Interviewer: What is the target?

Designer: It is LSm5, a U6 snRNA-associated Sm-like protein from the Asteraceae.

Interviewer: The target sequence is: MAHNPSQLLPSELIDRCIGSKIWVIMKGDKELVGTLKGFDVYVNMVLEDVTEYEITPEGRRITKLDQILLNGNNIAILVPGGSPDPE

The starting binder, a nanobody, is: QVQLVESGGGLVQAGGSLRLSCAASGFTDSIVVDYWYRQAPGKEREWVAAIFVARGTTRYADSVKGRFTISRDNAKNTVYLQMNSLKPEDTAVYYCNVDVQVSGRRLKSYWGQGTQVTVSA

Folding the sequences together gives this model.
Amino acid sequence: MAHNPSQLLPSELIDRCIGSKIWVIMKGDKELVGTLKGFDVYVNMVLEDVTEYEITPEGRRITKLDQILLNGNNIAILVPGGSPDPE
Amino acid sequence: QVQLVESGGGLVQAGGSLRLSCAASGFTDSIVVDYWYRQAPGKEREWVAAIFVARGTTRYADSVKGRFTISRDNAKNTVYLQMNSLKPEDTAVYYCNVDVQVSGRRLKSYWGQGTQVTVSA
């Protein structure tokens, strides 16, 4: 069955990012950049070499994490291959 | 003590098949994902396949889709890689890798020692 060539399924877009950096914007004031190792049908994701950014009243906090399992329920936006500001 | 034991590698002619196994034992924390990776001489290690334990979701690298199948026997805590239609380009050391959930969102990764697969023309 052929699908519309001008349209990617969401899982196809994420699947192409396996092995590559992905920018994840979380619910709340947190963002992450990490390398995607894999994901399940609920978009729970395994990330490695993670940098987490948190905006606090005292400024930006940066945390390094080796490997984490992200709950798909906490993801607001996924940016394949991206980094925060294009400027 | 945590142990990953790989088996099933060997020499096979192009077009042939092999089945790799990786038996996991001694884990007290939950395995979340099993992976297969491979490394050919002079190349960087590359991802081949993954299976998520909870729901059995599988993922494959484009180079092996349709030829390789990852599966898991939960009772034996063993993951398999069925490799069909083998090509000389599949020649590599194949590594079993598991990620276990150790605390909250944190994972720890464990690697096997690898098993050699050689595909002759």

Where is the site?

Designer: It lies mainly on the target's strands, around K37 to V46 and Q67 to L69, with E52, helical D15 and loop residue I18 also taking part. Numbering is sequential along each chain, with no antibody scheme. All structures and binding effects here are computed, and none is measured.

Interviewer: What do V32I and V33I do in the binder's CDR1?

Designer: The variant is predicted to bind far worse than the start, our running best. V32 rests against target L69 and V33 grazes target V46, but with isoleucines no reliable pose emerges. There may be little room for extra bulk.

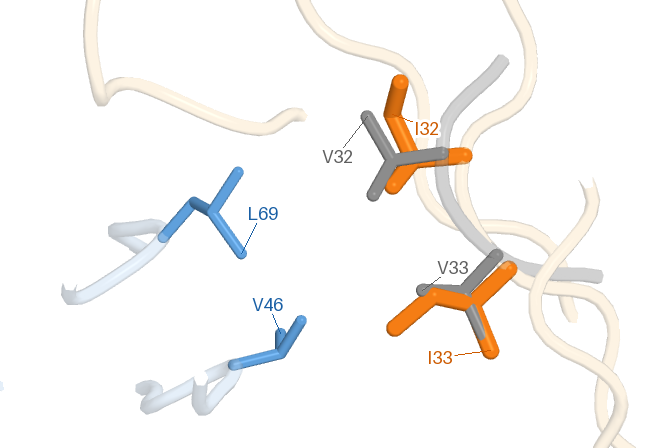
V32I and V33I near target V46 and L69, with old side chains gray, new ones orange and target residues blue. The close-ups each come from a single predicted structure, whose polar contacts are dashed; the discussion ignores those that don't recur across predictions.

Interviewer: How about F52Y in CDR2 with R105H in CDR3?

Designer: That is a much poorer predicted binder, with no dependable pose. F52 lies across target G38, F39, D40 and V46. R105 forms a salt bridge with target E52, leans on I68 and hydrogen-bonds to L69, backbone to backbone. Tyrosine adds a hydroxyl, while histidine is shorter and mostly neutral; either could be responsible.

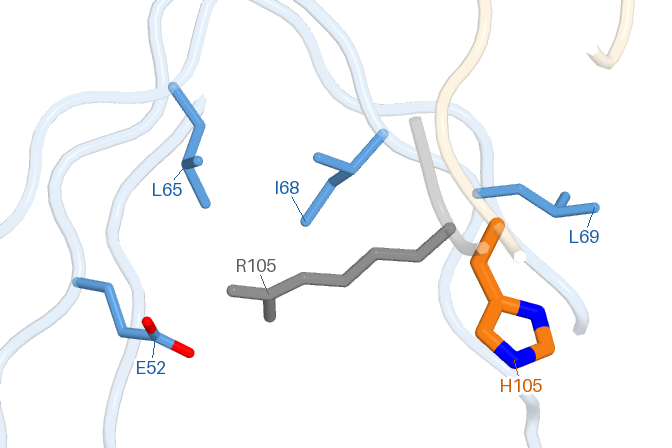
R105H overlaid on the earlier pose, with target E52, I68 and L69.

Interviewer: And D99Y with L107Y, both in CDR3?

Designer: They are expected to reduce affinity greatly, leaving placement uncertain. D99 pairs with target K37. L107 nestles among target V46, Q67, I68 and L69 and shares a backbone hydrogen bond with Q67. Tyrosines remove the charge pair and may crowd that space.

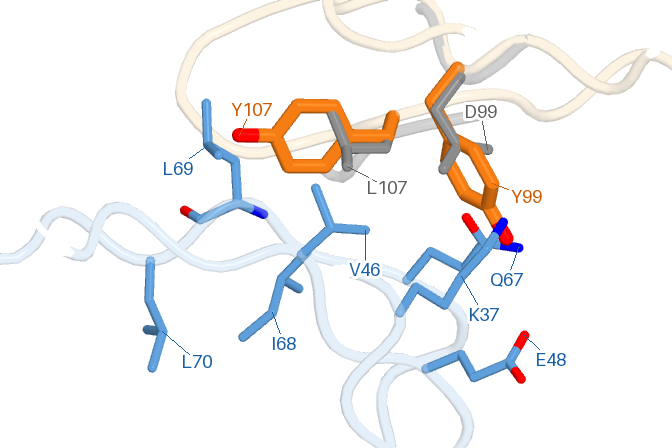
L107Y and D99Y overlaid on the earlier pose, with target K37, V46 and Q67 to L69.

Interviewer: What about S30N in CDR1 and R55P in CDR2?

Designer: This variant is a better predicted binder and becomes the running best. Position 30 has no lasting target contact either way. R55 lies against target Y42, whereas proline meets D40 too. Binder T57, already against D40, now also touches target V41 and hydrogen-bonds to its backbone. Proline may help the loop settle, though its effect isn't isolated.

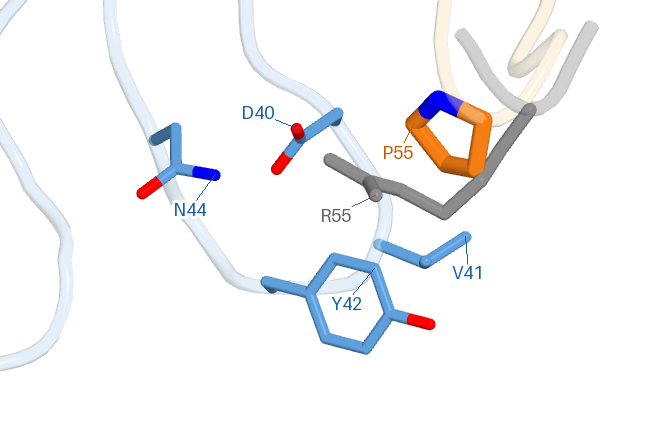
R55P with target D40, V41 and Y42.

Interviewer: What happens with R105I and S109D in CDR3?

Designer: The variant is inferior by the score. I105 keeps the contacts with target I68 and L69 but cannot pair with E52. Where serine only brushes target K37 and Q67, D109 makes a salt bridge and a hydrogen bond, respectively. Binder V32 loses target L69. The gains apparently don't cover the losses.

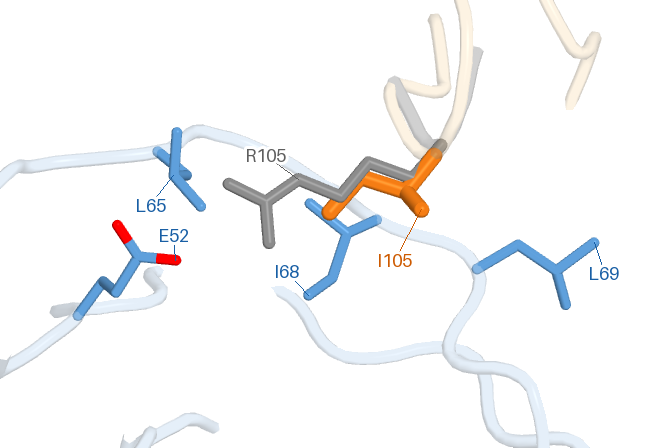
R105I with target E52, I68 and L69.

Interviewer: Take D29S, V33A and D34E in CDR1, plus P55S.

Designer: Together they are expected to enhance affinity, and all carry forward into the running best. None of the new CDR1 residues holds a target contact, and S55 only skims target D40, V41 and Y42. The contacts don't explain the gain, but proline is evidently dispensable.

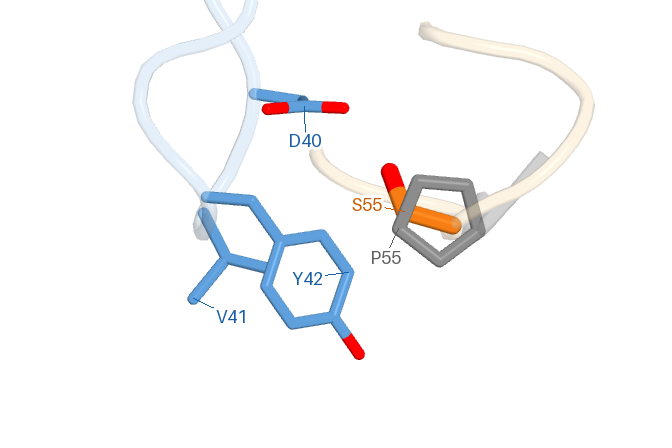
P55S with target D40, V41 and Y42.

Interviewer: How does F52Y fare alongside T57E in CDR2?

Designer: It is far inferior by the score, and the pose becomes unreliable. Glutamate would put negative charge beside target D40 and could lose threonine's hydrogen bond to V41. Y52 also recurs here, which makes it suspect without proving it harmful.

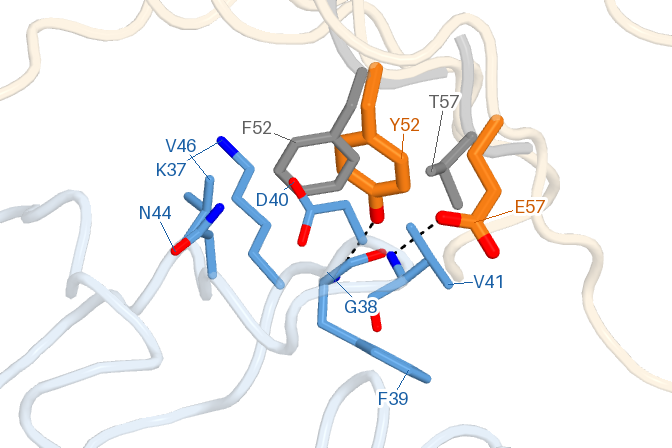
F52Y and T57E with target G38 to V41 and V46.

Interviewer: And R105K with its CDR3 neighbor R106W?

Designer: That variant is predicted to bind worse. Lysine keeps arginine's contacts, including the bridge to target E52. R106 hardly reaches target L65 and Q67, while tryptophan lies against L65 and I68. No major contact disappears, so the cause is unclear.

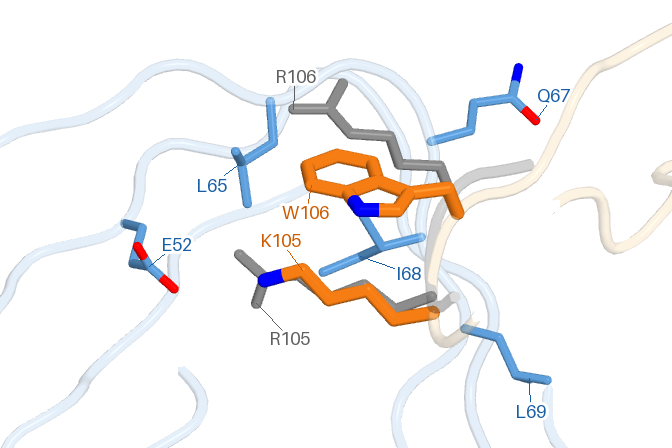
R105K and R106W with target E52, L65 and I68.

Interviewer: What do D99S and R106L do?

Designer: They give a better predicted binder, and both join the running best. Position 99 trades its salt bridge with target K37 for a hydrogen bond to Q67. L106 only grazes target L65, Q67 and I68. A small neutral residue may be easier to bury at 99, or leucine may suit those greasy neighbors at 106.

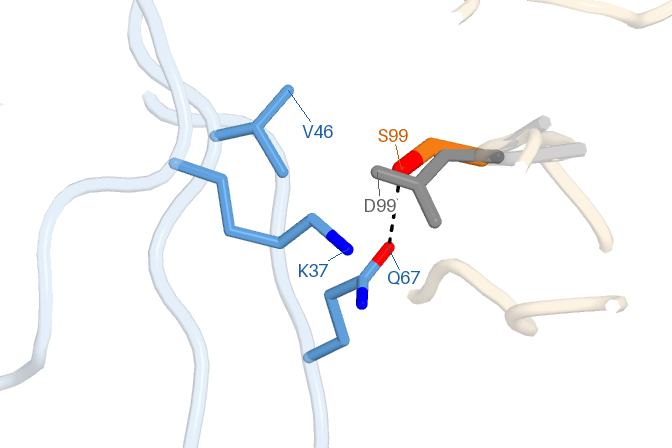
D99S with target K37, V46 and Q67.

Interviewer: How about Y35L in CDR1 with S99L?

Designer: Affinity is expected to fall sharply, and no convincing pose remains. Y35 lies against target K37, and aromatic rings suit lysine's long chain and charged tip. The leucines remove both that ring and the hydroxyl that bonds to target Q67.

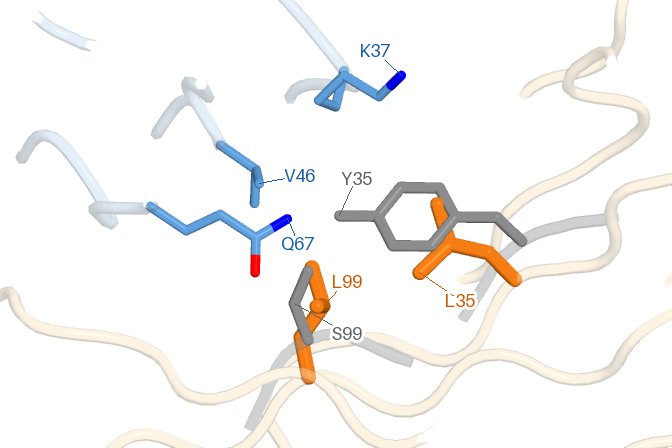
S99L and Y35L with target K37, V46 and Q67.

Interviewer: And L107D with S109V?

Designer: The variant is a far poorer predicted binder, without a trustworthy pose. Aspartate would bring a charge against target V46, I68 and L69, which is likely costly. Valine replaces a serine that scarcely meets the target, but its share is unknown.

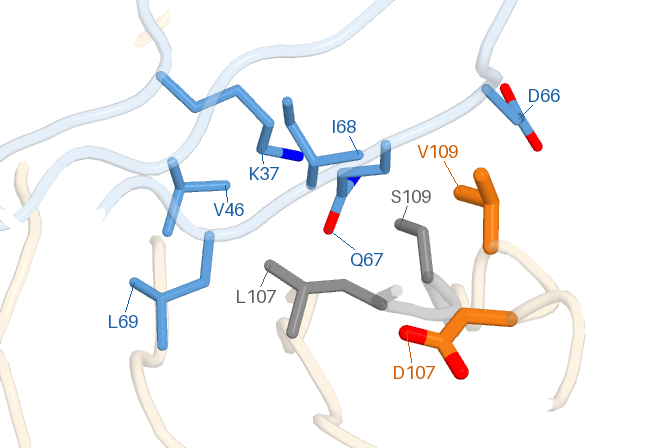
L107D and S109V overlaid on the earlier pose, with target K37, V46 and Q67 to L69.

Interviewer: What about R59M in CDR2, with S99G, R105Y and L106F?

Designer: This one is predicted to bind much worse. M59 still touches target I18 and F39 and adds G38, but loses the hydrogen bond R59 makes in the running best to F39's backbone. G99 loses the bond to target Q67. Y105 gives up target E52 and I68, though it also removes a positive charge near K30. New packing, F106 on target L65 and I68 and S55 on D40, seems a poor exchange for these polar links.

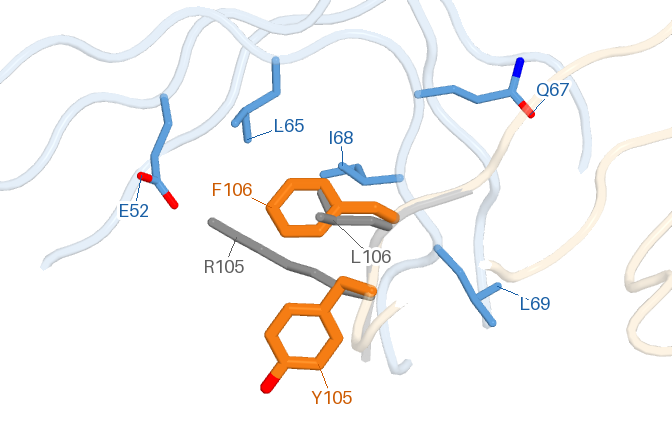
R105Y and L106F with target E52, L65 and I68.

Interviewer: What follows from A54S and S55T in CDR2?

Designer: The variant is about level by the score, so the running best stays. Position 54 stays clear of the target. T55 sits more firmly than serine, against target D40 and Y42, with no evident benefit.

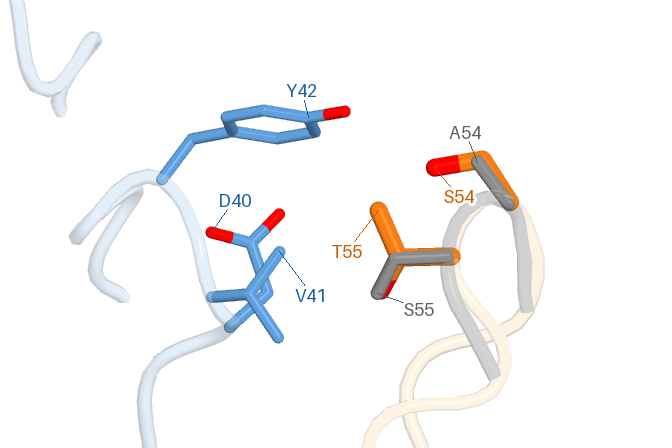
S55T and A54S with target D40, V41 and Y42.

Interviewer: And S55N with S109L?

Designer: They are expected to reduce affinity greatly. Both serines touch only lightly, whereas N55 hydrogen-bonds to target D40 and L109 presses on target K37 and Q67. The added contacts don't account for the decline, though leucine might hinder hydration of those polar side chains.

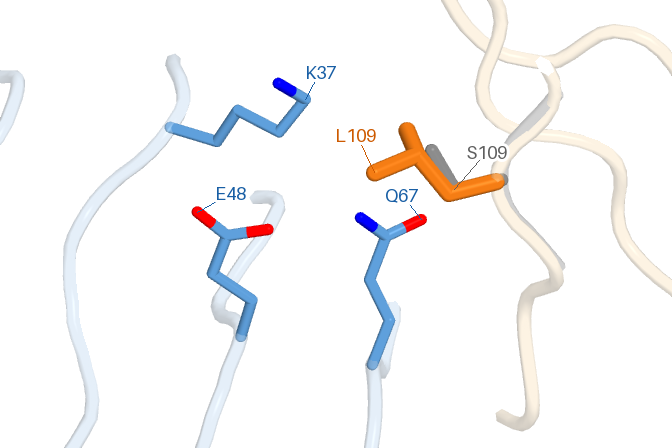
S109L with target K37, E48 and Q67.

Interviewer: How do Y35Q and K108Y in CDR3 fare?

Designer: The variant is far inferior by the score and cannot be placed reliably. K108 only brushes target Q67, so losing Y35's ring against target K37 is the likelier cause, though unproven.

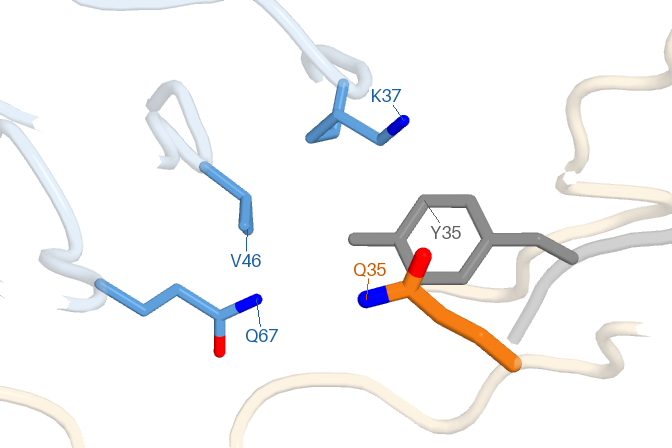
Y35Q with target K37, V46 and Q67.

Interviewer: Consider R105S, L107I, K108R and S109R.

Designer: That is a much poorer predicted binder, lacking a credible pose. Serine cannot bridge to target E52, isoleucine reshapes the side chain facing target V46 and L69, and R109 brings positive charge near target K37. Their effects, and that of the milder K108R, can't be separated.

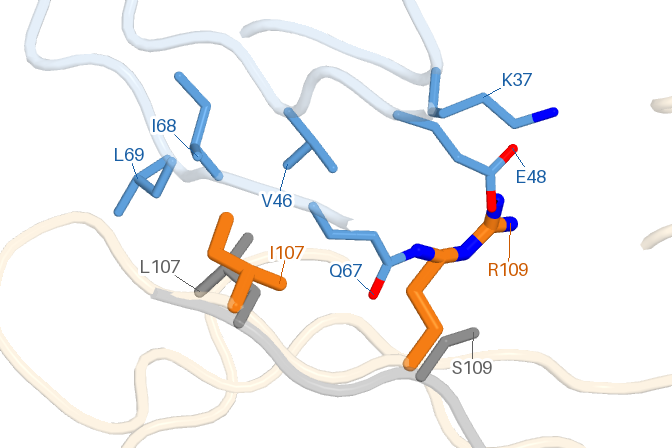
L107I and S109R with target K37, V46 and Q67 to L69.

Interviewer: What about Y35D and F52N?

Designer: The variant is predicted to bind far worse, with no settled pose. Both rings, over target K37 and G38 to D40, give way to short polar groups. Aspartate could in principle pair with K37, but that doesn't rescue this combination.

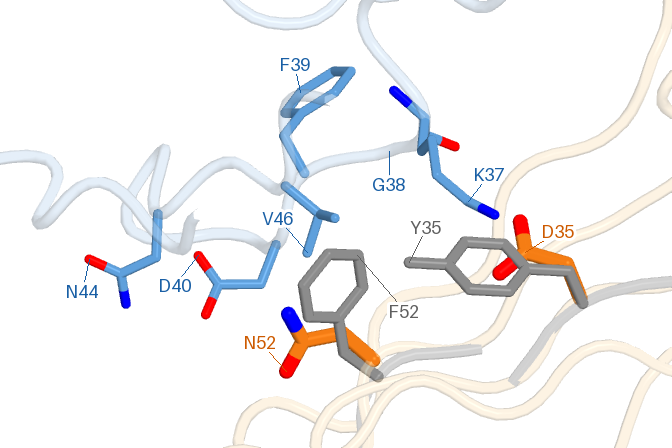
F52N and Y35D overlaid on the earlier pose, with target K37 to D40 and V46.

Interviewer: And A33V, F52W, S99D and R105Y?

Designer: This variant is inferior by the score. W52 keeps phenylalanine's contacts, adds target N44, M45 and L69, and hydrogen-bonds to F39's backbone. V33 grazes target V46, and D99 swaps target Q67 for K37. Binder R59 gains a bridge to D15, S109 a bond to K37, and S55 contact with Y42. However, Y105 loses target E52 while gaining L65, T57 stops packing on V41, and R59 leaves I18. A larger ring seems to fit at 52, but the losses may outweigh it.

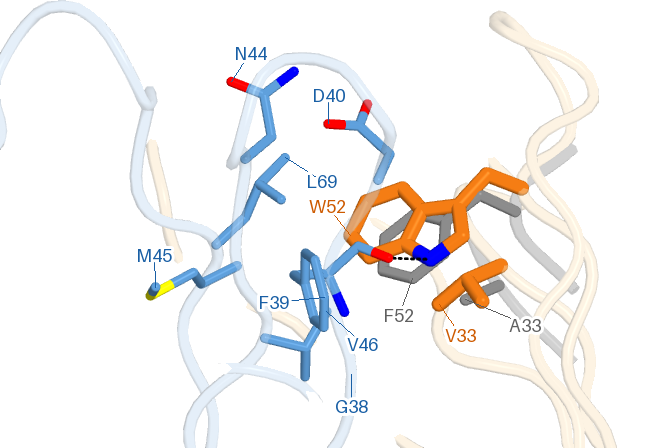
F52W and A33V with target G38 to D40, N44 to V46 and L69.

Interviewer: What do F52D and S99R do?

Designer: Affinity is expected to drop steeply, and the pose is indeterminate. Aspartate replaces the ring with a negative charge near target D40, while arginine replaces the hydroxyl bonded to target Q67 with a bulky positive group near K37. Either could cause repulsion.

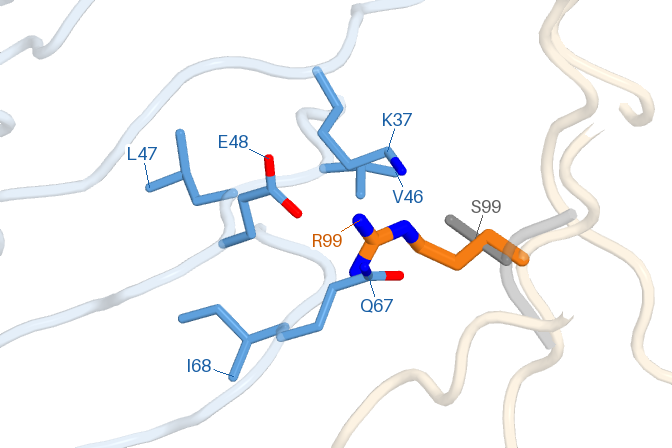
S99R overlaid on the earlier pose, with target K37, V46 and Q67.

Interviewer: Which design is best overall?

Designer: The one carrying D29S, S30N, V33A, D34E, R55S, D99S and R106L. It is a far better predicted binder than the start, with a confidently modelled interface.

Its sequence is: QVQLVESGGGLVQAGGSLRLSCAASGFTSNIVAEYWYRQAPGKEREWVAAIFVASGTTRYADSVKGRFTISRDNAKNTVYLQMNSLKPEDTAVYYCNVSVQVSGRLLKSYWGQGTQVTVSA

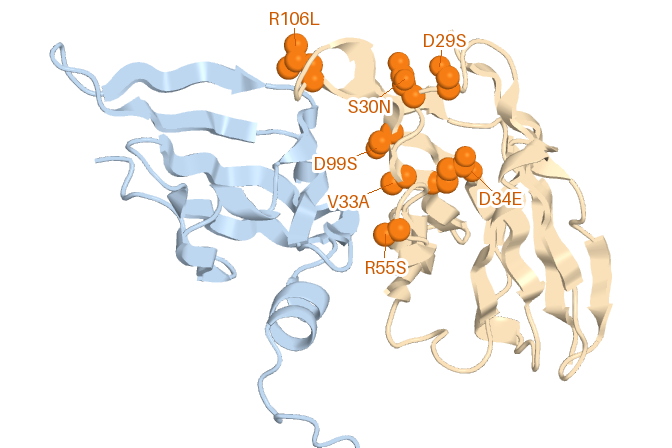
The final complex, with the target pale blue, the binder pale orange and side chains that differ from the start as orange spheres.

Interviewer: So what does this target want from a binder?

Designer: Substitutions always come in groups here, so each preference is an inference. The predictions favor aromatic rings at binder 35, against target K37, and at 52, over G38 to D40 and V46. They favor leucine at 107 against V46 and Q67 to L69, with arginine at 105 reaching E52; both also make backbone hydrogen bonds along that strand.

Around this core, they favor T57 and R59 bonding to the target backbone at V41 and F39, and small serines at 55, 99 and 109. Binder V32 on L69, W47 on I18, K65 with D15 and N97 with K37 persist in the best design.

The predictions argue against removing either ring, replacing L107 or R105, putting bulk at 99, and bringing like charges toward target K37 or D40. Extra contacts alone are no guide to better predicted affinity.